The target was a double zinc ribbon protein from Planctomycetota, possibly a single domain of it.

Target sequence: MLTIGTCRLCGAGPLGLRRCGVCRRVVVLCDECDAAWPTADTGVRPTYSIEGDMPCPGCRASLVSDGSGWATRDEALEASWDIPMDGLREVPANDPAPPLRGN

Starting nanobody, numbered sequentially along the chain: QVQLQESGGGLVQPGGSLRLSCAASGSSRPPIQMGWYRQDPGKGRELVALIFLRGVAEYAGSVKGRFTISRDNAKNTVYLEMSSLKPEDTAVYYCNALQRISGSKKEFFWGQGTQVTVSS

Every structure and effect described here was computed, by comparing predicted interfaces, and none was measured.

## Variant 1: R54->L and K106->H

In the presence of R54->L in CDR2 and K106->H in CDR3, predicted binding to the target appeared unaffected. The starting nanobody had no reliably modelled position on the target, and removing these two positive charges did not give it one. The starting design remained the baseline.

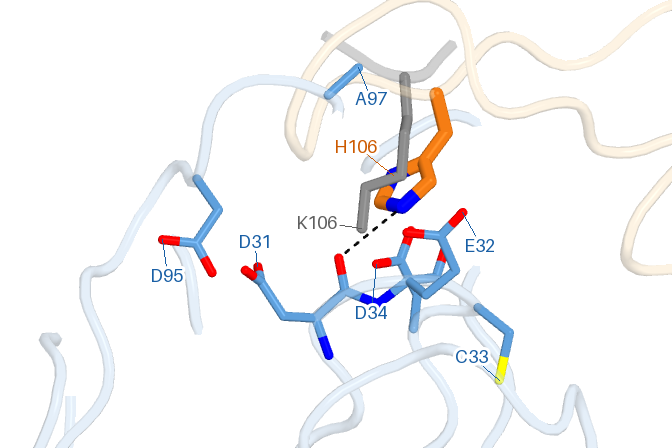
The binder's K106->H substitution is shown near target residues D31, E32, C33 and D34, with the old side chain gray, the new one orange and the target's residues blue. In every panel, a dashed line is a polar contact in that particular model; the description keeps to bonds found in a majority of the models.

## Variant 2: F52->Y and R100->N

Following F52->Y in CDR2 and R100->N in CDR3, the complex was predicted to be less stable. One substitution added a hydroxyl to an aromatic ring, and the other replaced a long cation with a short, neutral amide. The binding mode stayed uncertain, so contacts could not explain the decline, and neither change was kept.

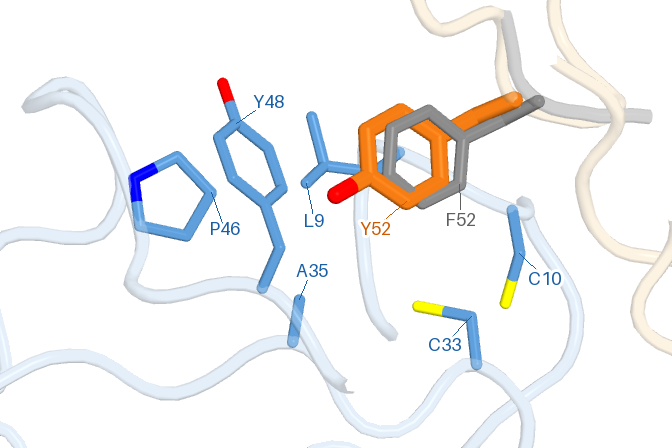
The binder's F52->Y substitution is shown with target residues L9, C10, C33 and Y48.

## Variant 3: F52->P and E107->D

The variant carrying F52->P in CDR2 and E107->D in CDR3 was expected to bind less tightly than the baseline. Proline removed the aromatic ring and constrained the backbone, while aspartate shortened an acidic side chain. With no dependable placement on the target, the cause remained open, and the pair was discarded.

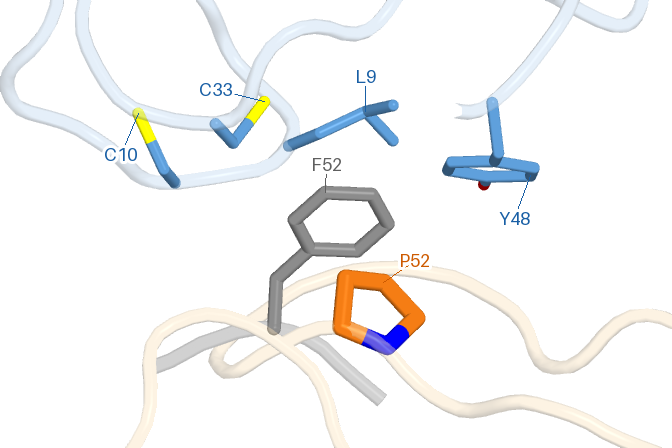
The binder's F52->P substitution is shown with target residues L9, C10, C33 and Y48.

## Variant 4: F108->Y

In the presence of F108->Y in CDR3, predicted binding appeared enhanced. The previously unsettled nanobody now took up a defined position, with its Y108 hydrogen bonding to the target's D34 and S49 and lying against I50, E51 and G52. Tyrosine keeps the flat packing face of phenylalanine and adds a hydroxyl, which probably suited this partly polar surface. This variant became the baseline.

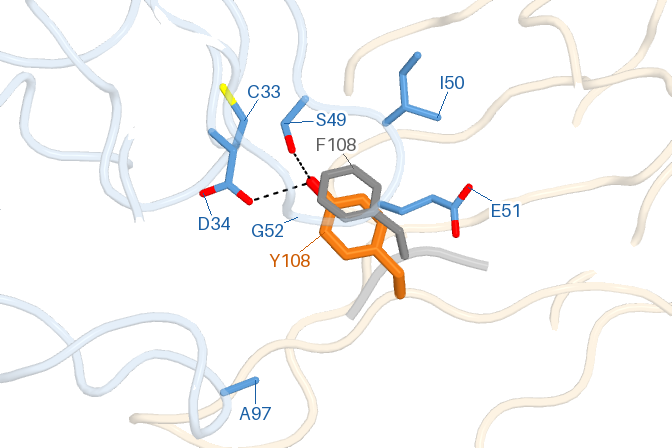
The binder's F108->Y substitution is shown with target residues D34, S49, I50, E51 and G52.

## Variant 5: Q33->M

Following Q33->M in CDR1, the modelled complex was more stable. The glutamine had only grazed the target's C33 and S49, and the methionine made no persistent contact at all, so direct interactions did not account for the gain. Removing a poorly satisfied polar group from beside the interface may have helped. M33 was carried forward.

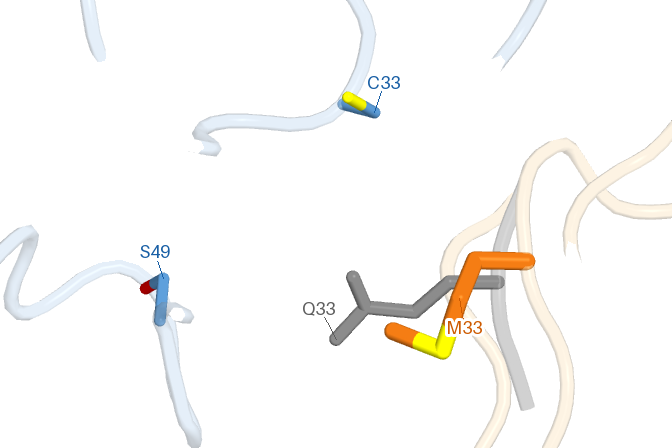
The binder's Q33->M substitution is shown with target residues C33 and S49.

## Variant 6: I32->L and R54->Y

Taken together, I32->L in CDR1 and R54->Y in CDR2 gave a variant predicted to bind less tightly than the baseline. The isoleucine had rested against the target's E32 and C33, whereas leucine only brushed C10 and E32. The tyrosine packed against the target's C10 and G11, where arginine had made only glancing contact, and the binder's S104 reached the target's N94.

Looser packing in CDR1 may have outweighed these additions, but the two effects could not be separated. The baseline was unchanged.

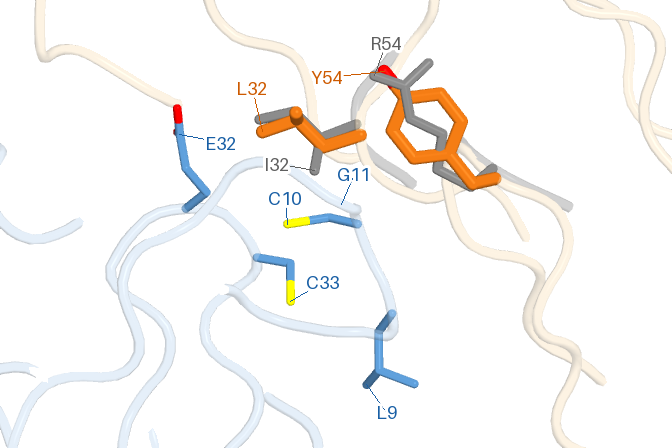
The binder's I32->L and R54->Y substitutions are shown with target residues L9, C10, G11, E32 and C33.

## Variant 7: Y108->H

In the presence of Y108->H in CDR3, predicted binding appeared diminished. The tyrosine had hydrogen bonded to the target's D34 and S49 and covered the stretch from S49 to G52. Histidine kept the bond to S49, lost the one to D34 and packed only against E51. A polar ring alone was apparently insufficient, and the greater reach of tyrosine seemed to matter. Y108 was retained.

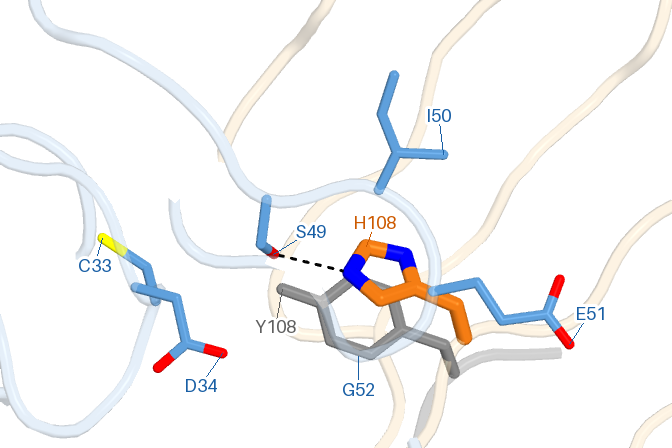
The binder's Y108->H substitution is shown with target residues D34, S49, I50, E51 and G52.

## Variant 8: R54->L and L98->Y

Following R54->L in CDR2 and L98->Y in CDR3, the complex was predicted to be more stable. Where arginine had skimmed the target's L9, C10 and G11, leucine settled against them and formed a main-chain hydrogen bond with L9. The neighbouring binder residue L53 also came to rest on the target's C10. A compact hydrophobic side chain plausibly allowed the two loops to approach more closely.

The binder's L98 had packed against the target's C33, while Y98 lay against D34 and hydrogen bonded to it. Meanwhile the binder's Y108 lost its own bond to D34 and its packing on G52, and W110 lost contact with the target's I50. One tyrosine had in effect taken over the aspartate from another. Both substitutions entered the baseline, although their individual contributions were unresolved.

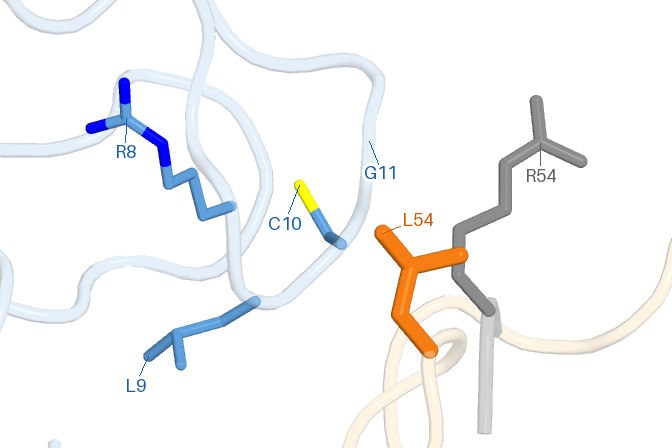
The binder's R54->L substitution is shown with target residues R8, L9, C10 and G11.

## Variant 9: I32->A

Taken alone, I32->A in CDR1 was expected to make the nanobody bind less tightly than the baseline. Isoleucine had packed against both E32 and C33 of the target, but alanine reached only C33. The binder's R29 gained a salt bridge with the target's E32, which apparently did not make up for the lost packing. The substitution was not adopted.

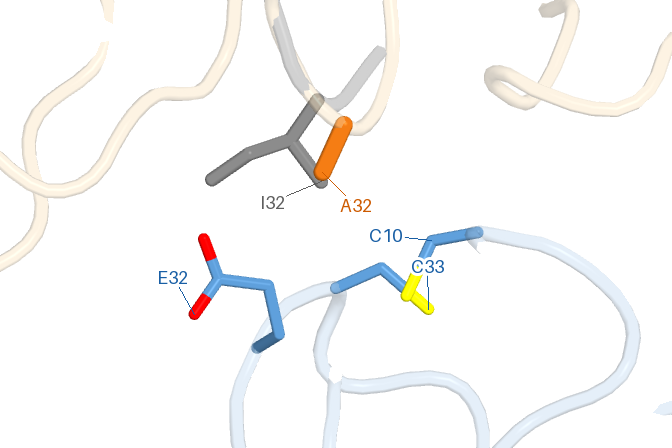
The binder's I32->A substitution is shown with target residues C10, E32 and C33.

## Variant 10: L53->A

In the presence of L53->A in CDR2, predicted binding appeared essentially unaffected. Alanine packed against the target's C10 as leucine had, suggesting that the outer part of the larger side chain contributed little. The baseline stayed as it was.

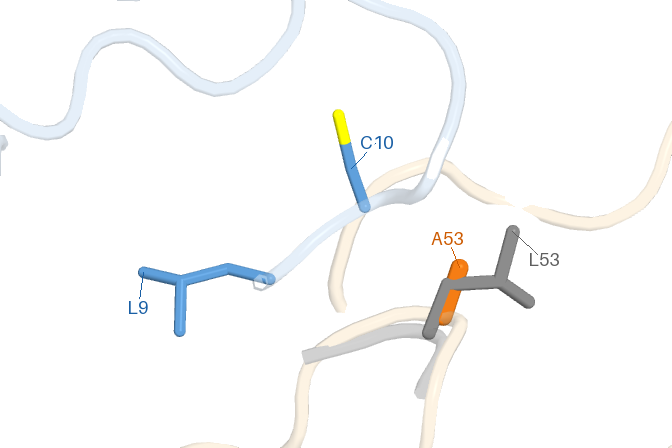
The binder's L53->A substitution is shown with target residues L9 and C10.

## Variant 11: L54->F

Following L54->F in CDR2, the modelled complex was far less stable. Leucine had fitted against the target's L9, C10 and G11 with a backbone hydrogen bond to L9, but with phenylalanine the nanobody could no longer be placed reliably. Both residues are hydrophobic, so the size or shape of the ring was the likely difficulty. L54 was retained.

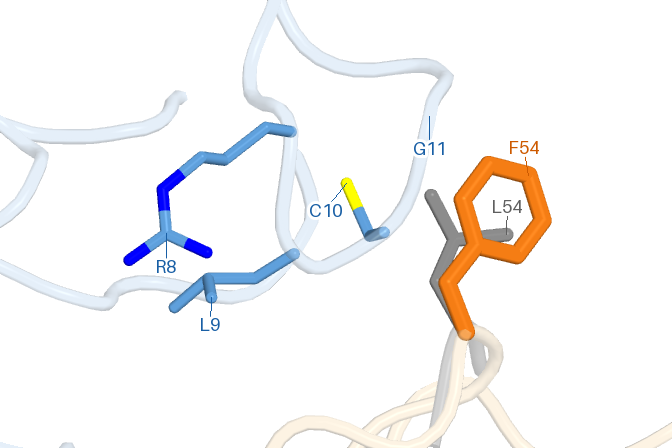
The binder's L54->F substitution is shown with target residues R8, L9, C10 and G11.

## Variant 12: I32->A and L53->A

Taken together, I32->A in CDR1 and L53->A in CDR2 gave a variant predicted to bind more tightly than the baseline. The binder's A32 now preserved the isoleucine's packing against both E32 and C33 of the target, and A53 kept the leucine's contact with C10. Salt bridges formed from the binder's R29 to the target's E32 and from its R100 to D31, while its K106 lost a hydrogen bond to the E32 backbone.

Separately, I32->A had been unfavorable and L53->A neutral, so the gain belonged to the combination. Trimming both side chains may have let the nanobody sit closer to the acidic loop. The R29 bridge was not a sufficient explanation, since it had also appeared with I32->A alone. The double variant became the baseline.

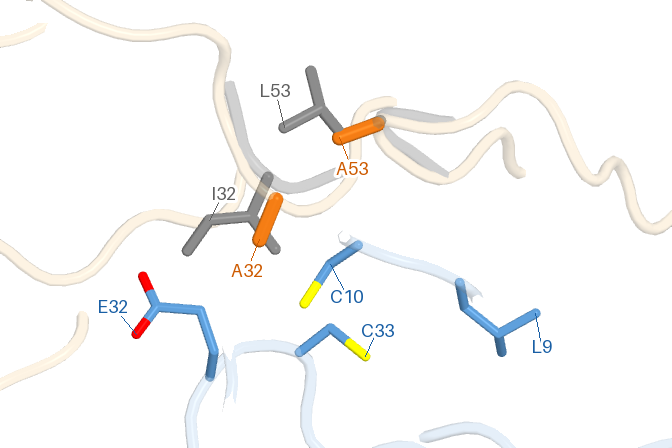
The binder's I32->A and L53->A substitutions are shown with target residues L9, C10, E32 and C33.

## Variant 13: R29->W and K106->E

In the presence of R29->W in CDR1 and K106->E in CDR3, predicted binding appeared greatly diminished. The arginine had formed a salt bridge with the target's E32. The lysine had paired with the target's D34, packed against E32 and hydrogen bonded to the backbone of D31.

After the substitutions, no well-defined binding mode remained. Removing two positive charges and adding a negative one opposite this acidic patch probably undid the electrostatic match, though neither change was tested singly. Both were rejected.

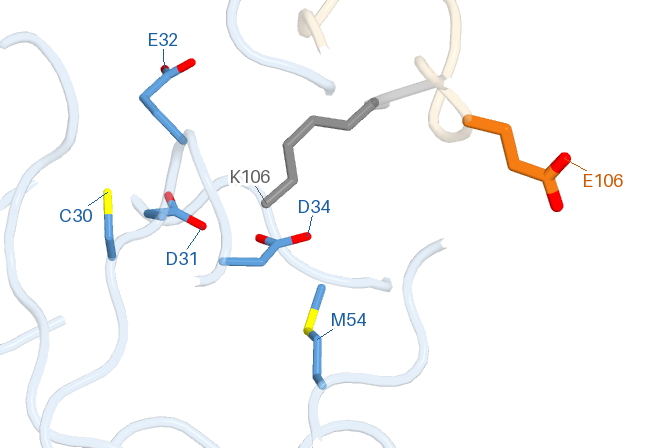
The binder's K106->E substitution is shown with target residues D31, E32 and D34.

## Variant 14: L54->N and E58->Q

Following L54->N and E58->Q, both in CDR2, the complex was predicted to be far less stable. Asparagine kept the leucine's backbone bond and packing with the target's L9 and added a hydrogen bond to the R8 backbone, but it no longer covered C10 and G11. Glutamine still lay against the target's Y48, but made only a hydrogen bond with R45, where glutamate had packed and formed a salt bridge.

Elsewhere, the binder's F52 reached the target's A35, its A53 formed a main-chain bond with L9, and its K106 paired with D31. These gains did not rescue the variant, and the lost packing, the lost charge pair or both may have been responsible. The baseline was kept.

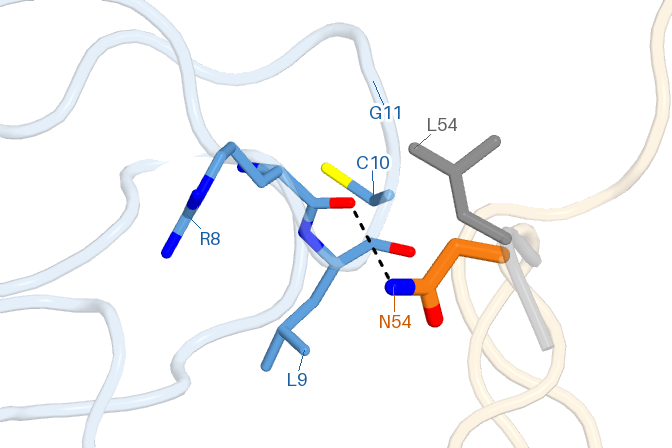
The binder's L54->N substitution is shown with target residues R8, L9, C10 and G11.

## Variant 15: L54->F

Taken alone, L54->F in CDR2, now on the baseline containing A32 and A53, was expected to weaken binding greatly. Phenylalanine preserved the backbone bond to the target's L9 and the packing on L9 and G11, but lost the leucine's contact with C10. The binder's Y108 also lost a hydrogen bond to the backbone of the target's E51, while its R100 gained packing on E32 and its K106 a salt bridge with D31.

These distant changes suggested that the ring shifted the whole nanobody. As in variant 11, phenylalanine seemed a poor fit, and leucine stayed.

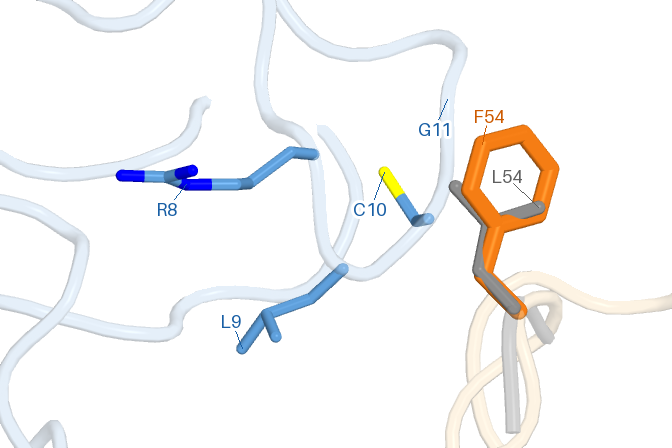
The binder's L54->F substitution is shown with target residues R8, L9, C10 and G11.

## Variant 16: Q99->E

In the presence of Q99->E in CDR3, predicted binding appeared diminished. Neither residue made lasting contact with the target, so the effect was presumably indirect. The binder's Y108 gained a hydrogen bond to the backbone of the target's S49, while framework residue L47 lost contact with the target's I50. Extra negative charge in a loop facing an acidic surface may have been unfavorable. The substitution was not kept.

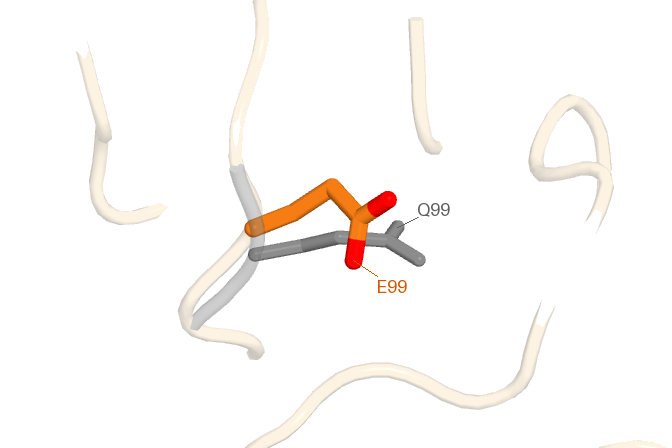
The binder's Q99->E substitution is shown, with no target residue close enough to be drawn.

## The final design and the target's preferences

The best design was variant 12, which carried I32->A, Q33->M, L53->A, R54->L, L98->Y and F108->Y. It was predicted to bind far better than the starting nanobody, with moderate confidence in the modelled interface.

Final sequence: QVQLQESGGGLVQPGGSLRLSCAASGSSRPPAMMGWYRQDPGKGRELVALIFALGVAEYAGSVKGRFTISRDNAKNTVYLEMSSLKPEDTAVYYCNAYQRISGSKKEYFWGQGTQVTVSS

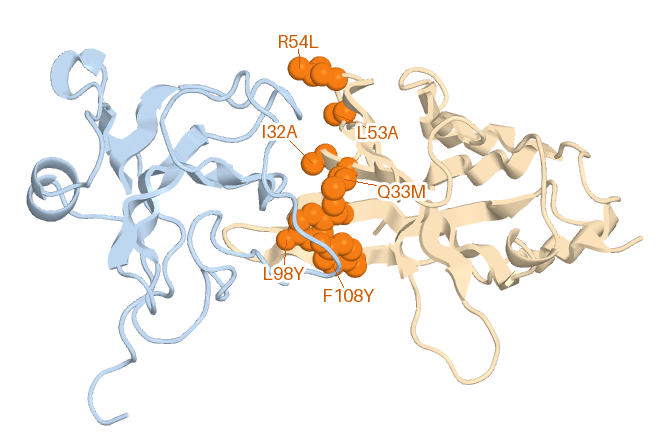
The whole final complex is shown with the target pale blue, the binder pale orange and the side chains that differ from the start as orange spheres.

The predictions favored positive charge opposite the target's D31, E32 and D34, supplied by the binder's R29, R100 and K106. They also favored tyrosines in CDR3, with Y98 bonding to the target's D34 and Y108 to the backbone of E51 and G52. Opposite the target's L9 to G11 loop, leucine was the preferred residue at binder position 54. Alanines at binder positions 32 and 53 helped only as a pair, and methionine was preferred to glutamine at 33 despite making no steady contact.

The rest of the modelled interface was largely hydrophobic, with the binder's F52 and V56 against the target's L9, its Y37, L47 and L50 against Y48 or I50, and its W110 against E51. The binder's E58 provided a salt bridge to the target's R45, although its own contribution was never isolated.

The predictions argued against phenylalanine at binder position 54, histidine at 108 and glutamate at 99. They also disfavored paired changes that stripped positive charge from positions 29 and 106, or placed neutral amides at 54 and 58.